The target was Aca2, an anti-CRISPR-associated protein from Gammaproteobacteria. Its site consisted mostly of helices, with a few loop residues, and mixed hydrophobic side chains with polar and charged ones.

Target sequence: MTHYELQALRKLLMLEVSEAAREIGDVSPRSWQYWESGRSPVPDDVANQIRNLTDMRYQLLELRTEQIEKAGKPIQLNFYRTLDDYEAVTGKRDVVSWRLTQAVAATLFAEGDVTLVEQGGLTLE

Starting nanobody (VHH): DVQLVESGGGLVQPGGSLRLSCAASESLSGIILMAWYRQGPGEQRELVAVILGERLEIYADSVKGRFTISRDNAKNMVYLLMSNLRPEDTAVYYCNRGSKDPWGQGTQVTVSS

The two are predicted to dock like this:
């Protein structure tokens, strides 16, 4: 995995550098920035984990698309602007899950498949 | 890479229960995502259940309410508790960190009267 591929997947997952560093890398933000700048090689385990999360994003998109087709009408998805909002609804304080939820919802909205709401919409669970 | 070994499959009657186990060769504490997949005869592998971190569980609609994924980091184990089994759940079950990692041998679940 190249340094620009790592950065592209982090941004696709809507993760900030500090979030990816802590949750995926178990390193400081500075160490993660060395990987994204090409100053240090991307560790194989980090590359594998971010590929797996990116693939899960795609699988969740497929699952939600099936639910939309089954409903036969536009659905509303919760868009959690903050981790606190995500935790208040789901009972879970998990940055990667929160960001993955945002990434899926944003994609489905951009494709015109759903509308976004702050509360009362369908959750990824 | 983490090596994952599935076990706990078998023959069960409709309405029965099984618990599948996934033993990891390395510590799970640094692994964000664990998932169960299944492949029926002549079918493509499909996602069954996902655990993200320790707290978020996601299920395919076909198994929701019947299956429970869990992980035990102290034992390096991931589990799939299957309840109210149906003939349609007959498949080889695989655990993985995601569909891009190498697949293990899986464990056969057969639901038949």
């Amino acid at each position: 995995m190249t340094h620009y591929e790592l950065q592209a997947l982090r941004k696709l997952l809507m993760l900030e550098v500090s979030e990816a560093a802590r949750e995926i890398g178990d390193v400081s933000p500075r160490s993660w920035q060395y990987w994204e700048s090409g100053r240090s090689p991307v560790p194989d385990d980090v590359a594998n984990q971010i590929r797996n999360l990116t693939d899960m994003r795609y699988q969740l998109l497929e699952l939600r698309t099936e639910q939309i087709e089954k409903a036969g009408k536009p659905i509303q998805l919760n868009f959690y602007r903050t981790l606190d909002d995500y935790e208040a609804v789901t009972g879970k304080r998990d940055v990667v899950s929160w960001r993955l939820t945002q990434a899926v919802a944003a994609t489905l909205f951009a494709e015109g498949d759903v509308t976004l709401v702050e509360q009362g919409g369908l959750t990824l669970e | 890479d983490v090596q994952l070994v599935e076990s706990g499959g078998g023959l069960v009657q409709p309405g029965g229960s099984l618990r599948l186990s996934c033993a990891a060769s390395e510590s799970l504490s640094g692994i964000i995502l664990m998932a169960w997949y299944r492949q029926g005869p002549g079918e493509q592998r499909e996602l069954v259940a996902v655990i993200l971190g320790e707290r978020l569980e996601i299920y395919a609609d076909s198994v929701k309410g019947r299956f429970t994924i869990s992980r035990d980091n102290a034992k390096n184990m991931v589990y799939l508790l299957m309840s109210n089994l149906r003939p349609e759940d007959t498949a080889v079950y695989y655990c993985n960190r995601g569909s891009k990692d190498p697949w293990g041998q899986g464990t056969q679940v057969t639901v038949s009267s």

All structures and outcomes here were computed predictions, not laboratory measurements. Numbering ran sequentially along each chain rather than by an antibody scheme. Substitutions were always in the binder, and each trial was built on and compared with the current lead, initially the starting nanobody.

## Trial 1: E57→V and S99→K

In CDR2, E57 grazed target K92 and E125; in CDR3, S99 hydrogen-bonded to target D55. Predicted binding was reduced. The variant could not be placed reliably, leaving the cause unclear.

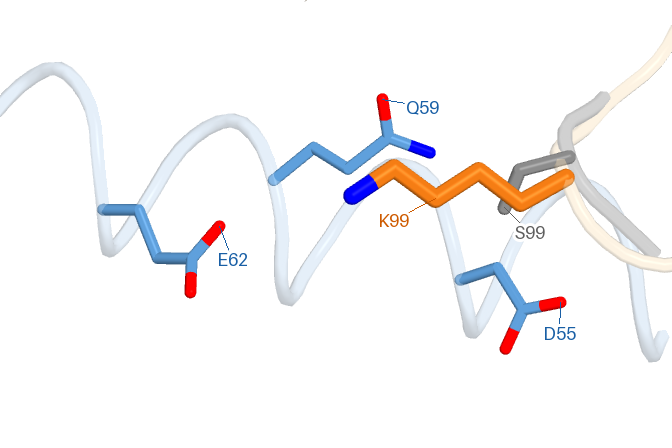
S99→K near target D55, Q59 and E62, with the old side chain gray, the new one orange and target residues blue. Throughout, dashed lines are the polar contacts of just the one model drawn; a bond that most other predictions lack is treated as absent in the text.

## Trial 2: I32→P and R55→Y

I32 in CDR1 lay against target I24, Q49, L53 and V96, and R55 in CDR2 against target K92; each also made a backbone hydrogen bond. The pair was predicted to be deleterious. No dependable pose emerged, though proline may have disturbed the backbone bond to target Q49.

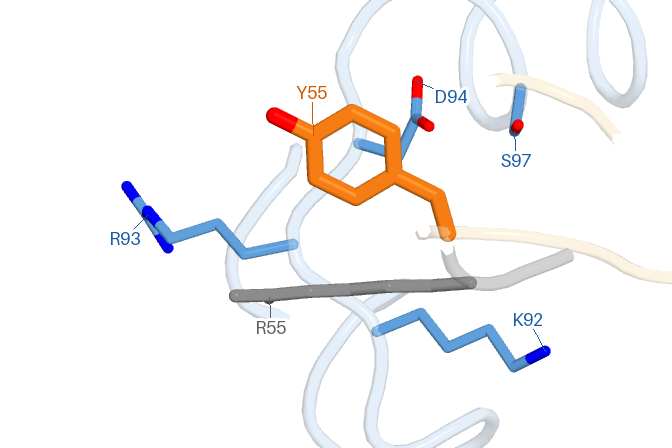
R55→Y, overlaid on the earlier pose, near target K92, D94 and S97.

## Trial 3: G30→R and R55→T

G30 in CDR1 made a backbone hydrogen bond to target Q49, as R55 did to target K92. Predicted binding was greatly improved, and this became the current lead. Both bonds survived, R30 replaced binder R97 in a salt bridge with target D45, and T55 hydrogen-bonded to target D94. Either new pairing with a carboxylate could have contributed.

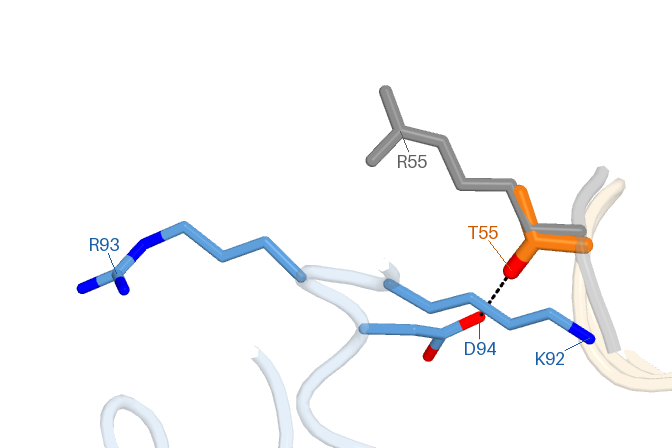
R55→T near target K92, R93 and D94.

## Trial 4: I32→L and Y59→R

I32 sat among target I24, Q49, L53 and V96, while Y59 in CDR2 brushed target L63. The variant was inferior by the score. L32 kept the backbone bond but packed only against target I24, and R59 skimmed target E125. Isoleucine's branching probably fitted this hydrophobic patch better.

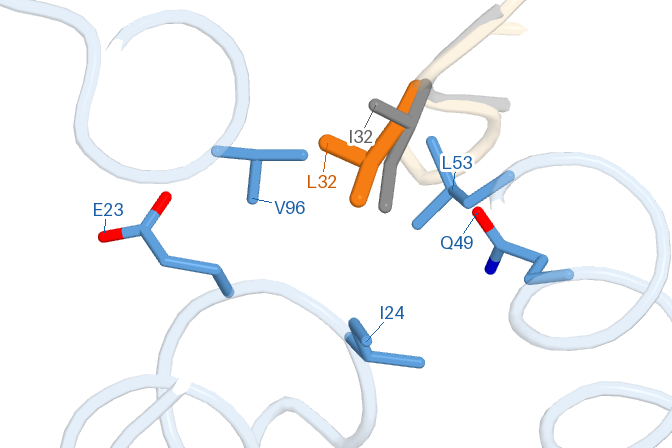
I32→L near target I24, Q49, L53 and V96.

## Trial 5: L33→S and R97→F

L33 in CDR1 rested on target L53 and M56; R97 in CDR3 grazed target N48 and N52. Predicted binding was essentially unchanged, and neither substitution was kept. S33 made little contact, and framework contacts with target M56 and Q59 disappeared. F97 packed against target N52, perhaps compensating.

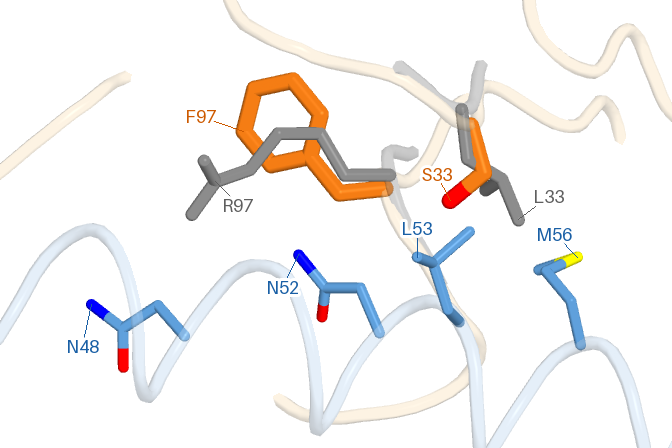
L33→S and R97→F near target N48, N52, L53 and M56.

## Trial 6: L56→N and G98→K

L56 in CDR2 leaned on target S97 and E125, while G98 in CDR3 just reached target N52. The pair was predicted to be strongly deleterious. Without a reliable pose, contacts offered no explanation.

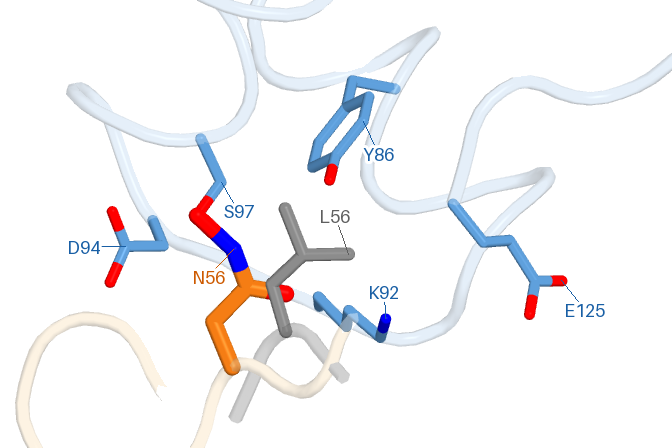
L56→N near target K92, S97 and E125.

## Trial 7: I31→H and D101→G

I31 in CDR1 and D101 in CDR3 lightly touched target Q49 and N52, respectively. Predicted binding was sharply reduced. Neither replacement held a steady contact. Despite new packing elsewhere, binder I32 lost its packing with target I24 and its bond to Q49, and binder Y37 lost its bond to target Q59, suggesting an indirect effect through loop shape.

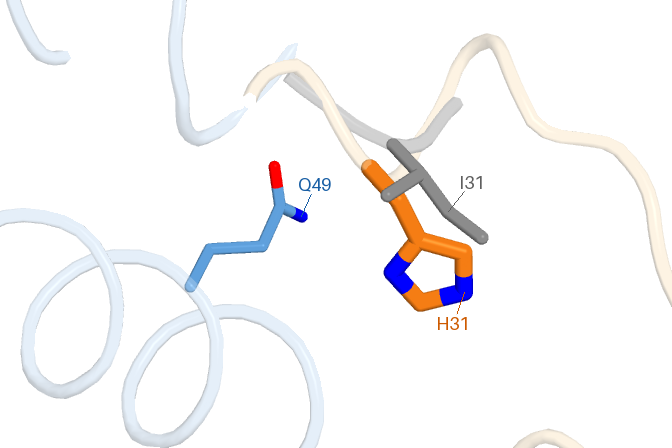
I31→H near target Q49.

## Trial 8: R30→G and I32→T

R30 formed a salt bridge with target D45, and I32 covered the patch around target I24, L53 and V96. By the score, the variant was far inferior. Its placement was uncertain, but putting a polar threonine on a hydrophobic surface was one plausible cost.

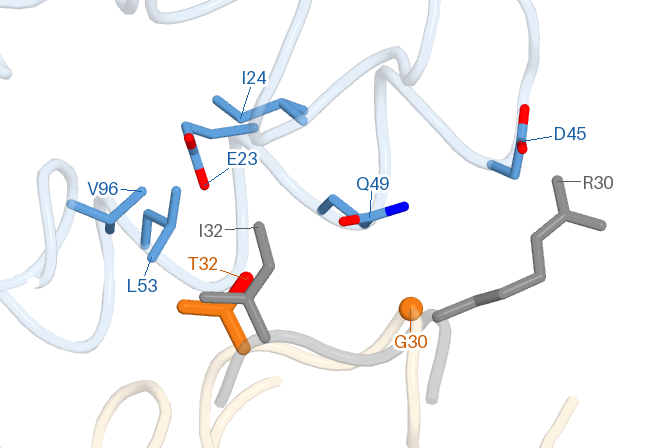
R30→G and I32→T near target I24, D45, Q49 and L53.

## Trial 9: R30→T and D101→S

R30 paired with target D45, while D101 grazed target N52. The substitutions were predicted to be neutral and were not retained. T30 kept the backbone bond to target Q49, and binder S101 and K100 gained hydrogen bonds to target N52. The salt bridge thus seemed dispensable or replaceable.

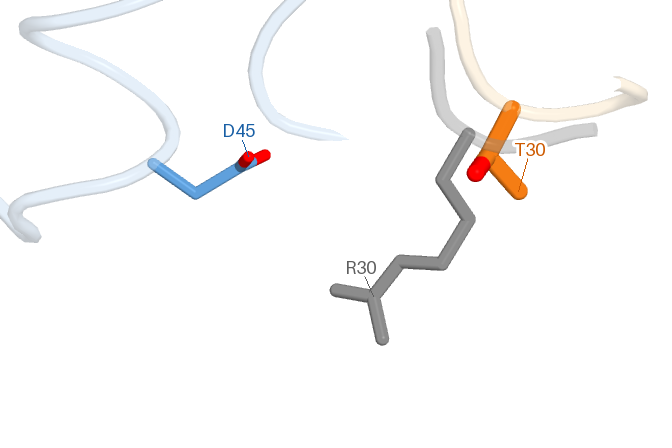
R30→T near target D45.

## Trial 10: L56→N and S99→G

L56 lay against target S97 and E125, and S99 hydrogen-bonded to target D55. Predicted binding was reduced. N56 hydrogen-bonded to target S97, while G99 only brushed target Q59. New polar contacts apparently failed to replace the leucine's packing, the serine's bonds, or both.

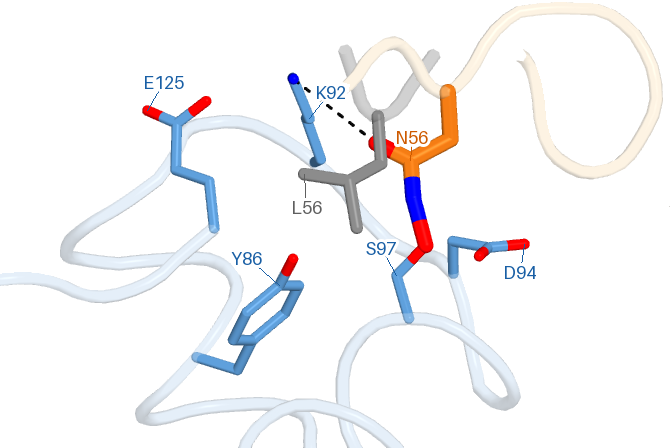
L56→N near target Y86, S97 and E125.

## Trial 11: L52→V and E54→N

Within CDR2, L52 rested on target L100, and E54 had no stable contact. The variant was superior by the score and became the current lead. V52 packed against target V96, S97 and L100, with a backbone bond to S97, while N54 grazed target D94. Binder T55 also bonded to target S97. The smaller valine may have let the loop settle closer; removing a negative charge near target D94 may also have helped.

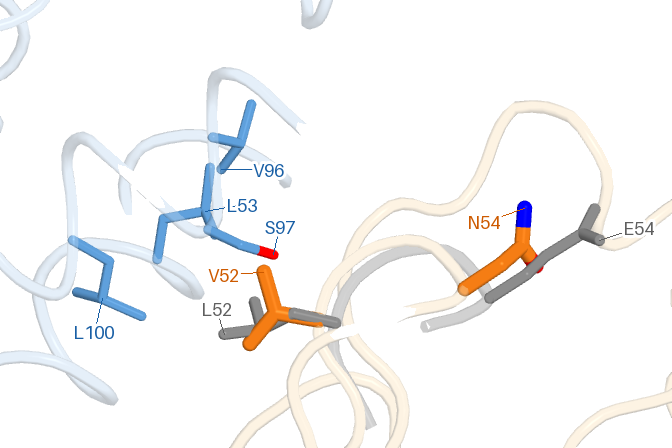
L52→V and E54→N near target V96, S97 and L100.

## Trial 12: I32→F and G53→H

I32 contacted target I24, L53 and V96, and G53 in CDR2 skimmed target D94. Predicted binding was greatly reduced. H53 hydrogen-bonded to target D94, but F32 lost both target I24 and the backbone bond to Q49. The phenyl ring was possibly too bulky for this patch.

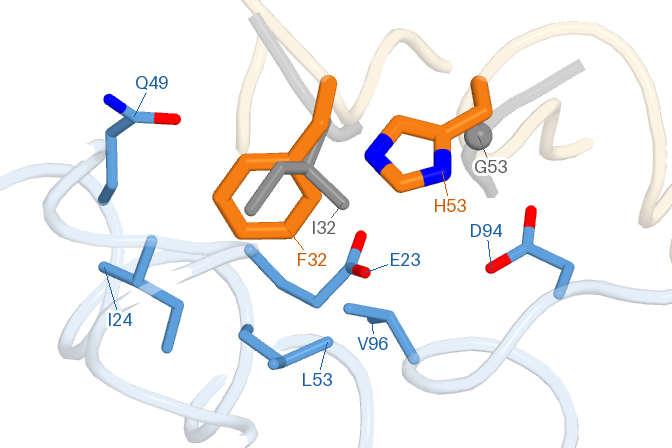
I32→F and G53→H near target I24, Q49, D94 and V96.

## Trial 13: V50→I and I58→V

In CDR2, V50 touched target M56, and I58 spanned target L60 and L124. The pair was predicted to be strongly deleterious. I50 additionally reached target L60, but V58 lost target L124, and binder K64 lost its bond to target E125. This hydrophobic surface appeared sensitive to small changes in size.

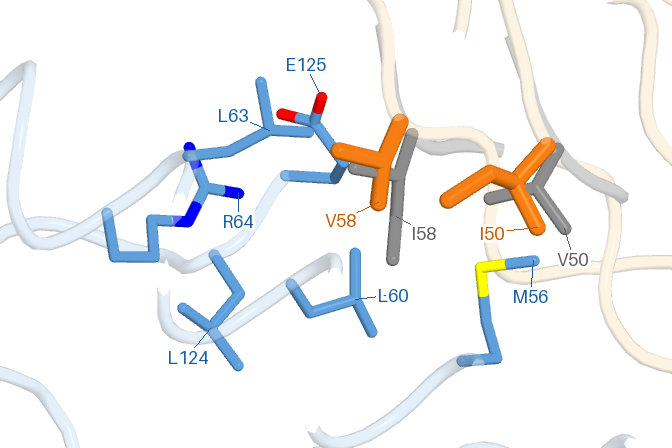
V50→I and I58→V near target M56, L60 and L124.

## Trial 14: R30→N and I32→P

R30 now formed a salt bridge with target D26, and both R30 and I32 made backbone bonds to target Q49. The variant was far inferior by the score. N30 made only glancing contacts, while P32 kept target L53 and V96 but lost I24. Both backbone bonds vanished, a likely cost; proline has no amide hydrogen to donate.

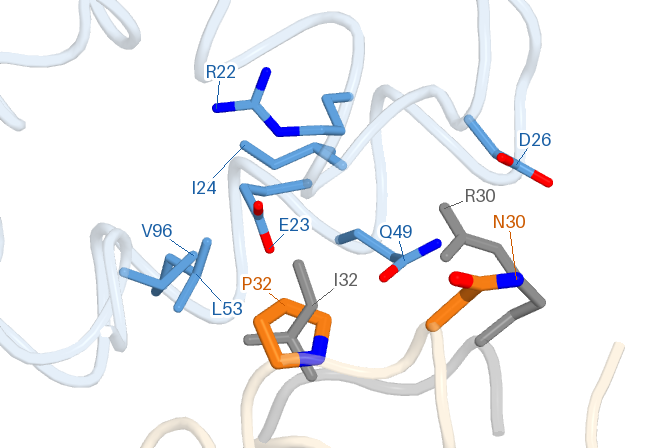
R30→N and I32→P near target I24, D26 and Q49.

## Trial 15: V52→Q and G98→L

V52 nestled against target V96, S97 and L100; G98 brushed target N52. Predicted binding was much reduced. No trustworthy pose resulted, so polarity at binder position 52 and bulk at 98 remained only possible causes.

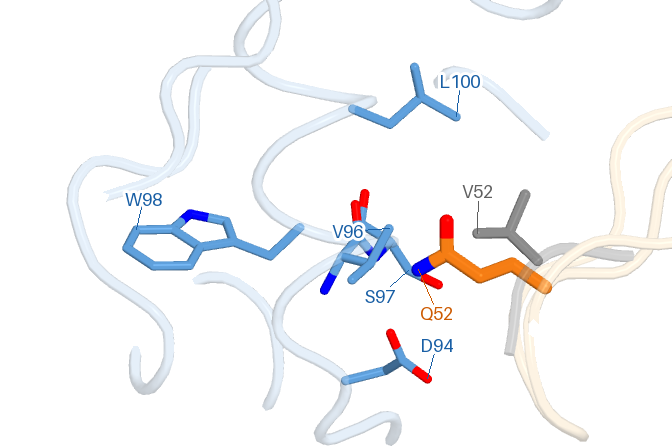
V52→Q, overlaid on the earlier pose, near target V96, S97 and L100.

## Trial 16: G53→R and I58→S

G53 grazed target D94, and I58 lay on target L60 and L124. Predicted binding was about the same, so the current lead stood. R53 formed salt bridges with target E23 and D94, and S58 hydrogen-bonded to target R64. Favorable charge pairing may have offset lost hydrophobic packing.

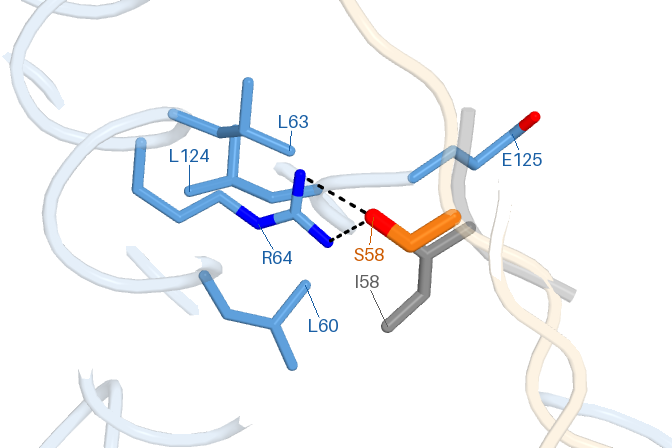
I58→S near target L60, R64 and L124.

## Trial 17: G53→N and D101→E

G53 lightly touched target D94, while D101 hydrogen-bonded to target N52. The pair was predicted to be beneficial and was carried forward. N53 packed against and hydrogen-bonded to target D94. E101 had no steady contact, but binder R97 gained a backbone bond to target N52, while binder V52 and S99 lost bonds. A neutral donor beside the carboxylate plausibly helped, although neither substitution was tested alone.

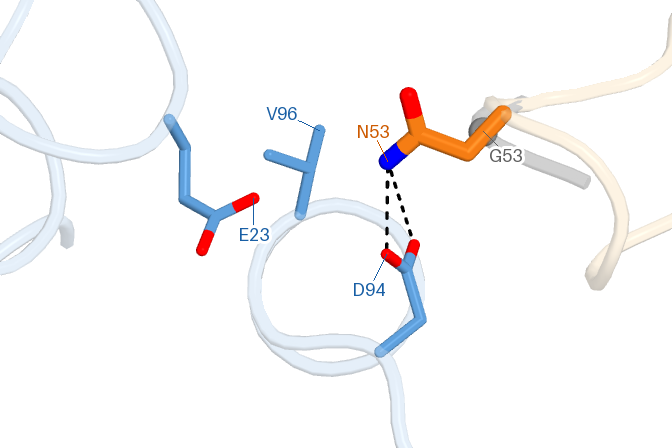
G53→N near target E23, D94 and V96.

## Trial 18: N53→D and Y59→R

N53 bonded to target D94, and Y59 skimmed target L63 and Q67. By the score, the variant was far inferior. D53 bonded to target S97 but brought negative charge close to target E23 and D94, suggesting repulsion. R59 scarcely touched the target, yet it also appeared in the inferior trial 4 and could have contributed.

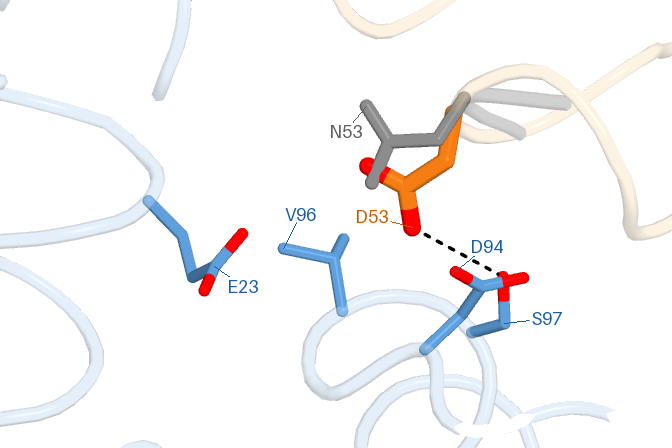
N53→D near target E23, D94 and S97.

## Trial 19: V52→L and G98→H

V52 rested on target V96 and S97; G98 grazed target N52, D55 and M56. Predicted binding was sharply reduced. Both replacements reached target M56, and H98 bonded to target Q59, while binder L47 and Y37 lost those respective partners. The larger side chains may have displaced useful framework contacts.

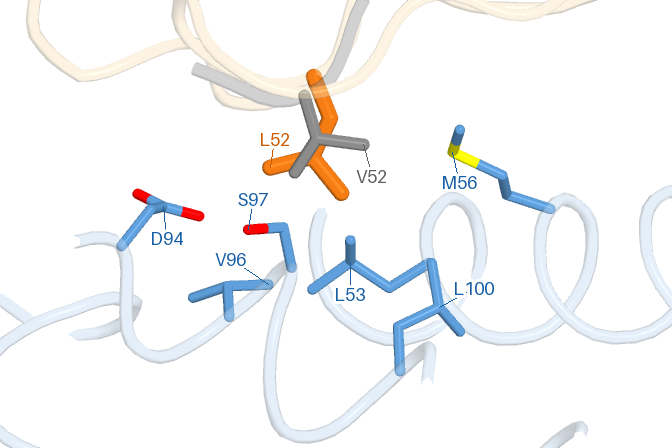
V52→L near target M56, V96 and S97.

## The resulting design

The best design came from trial 17 and was far superior to the start by the score. It carried G30→R, L52→V, G53→N, E54→N, R55→T and D101→E.

Final sequence: DVQLVESGGGLVQPGGSLRLSCAASESLSRIILMAWYRQGPGEQRELVAVIVNNTLEIYADSVKGRFTISRDNAKNMVYLLMSNLRPEDTAVYYCNRGSKEPWGQGTQVTVSS

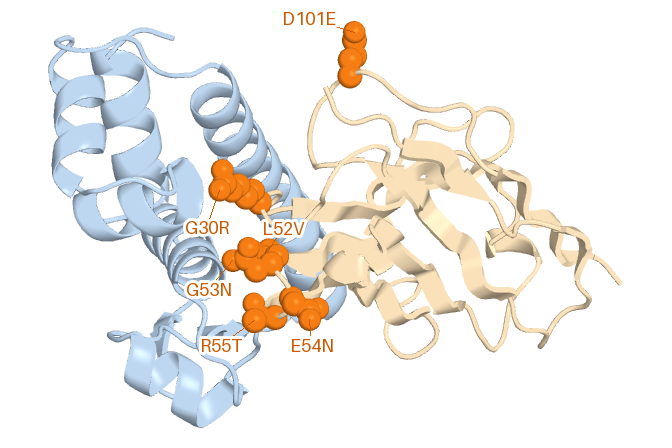
The final complex, with the target pale blue, the binder pale orange and side chains that differ from the start as orange spheres.

The predictions favored closely fitted aliphatic side chains: binder I32 on target I24 and L53, binder L33, L47 and V50 around target M56, binder V52 on target V96, binder L56 on target S97 and E125, and binder I58 on target L60 and L124. Around these, they favored neutral hydrogen-bond donors at binder positions 53 and 55 facing target D94, backbone bonds from positions 30 and 32 to target Q49, and binder Y37 against target Q59. Binder R30 and R97 paired with target D26 and D45, though both were replaced in neutral variants.

Because substitutions came in pairs, individual effects remained inferences. On that basis, the predictions argued against replacing binder I32, placing negative charge at position 53, or enlarging V52 or G98.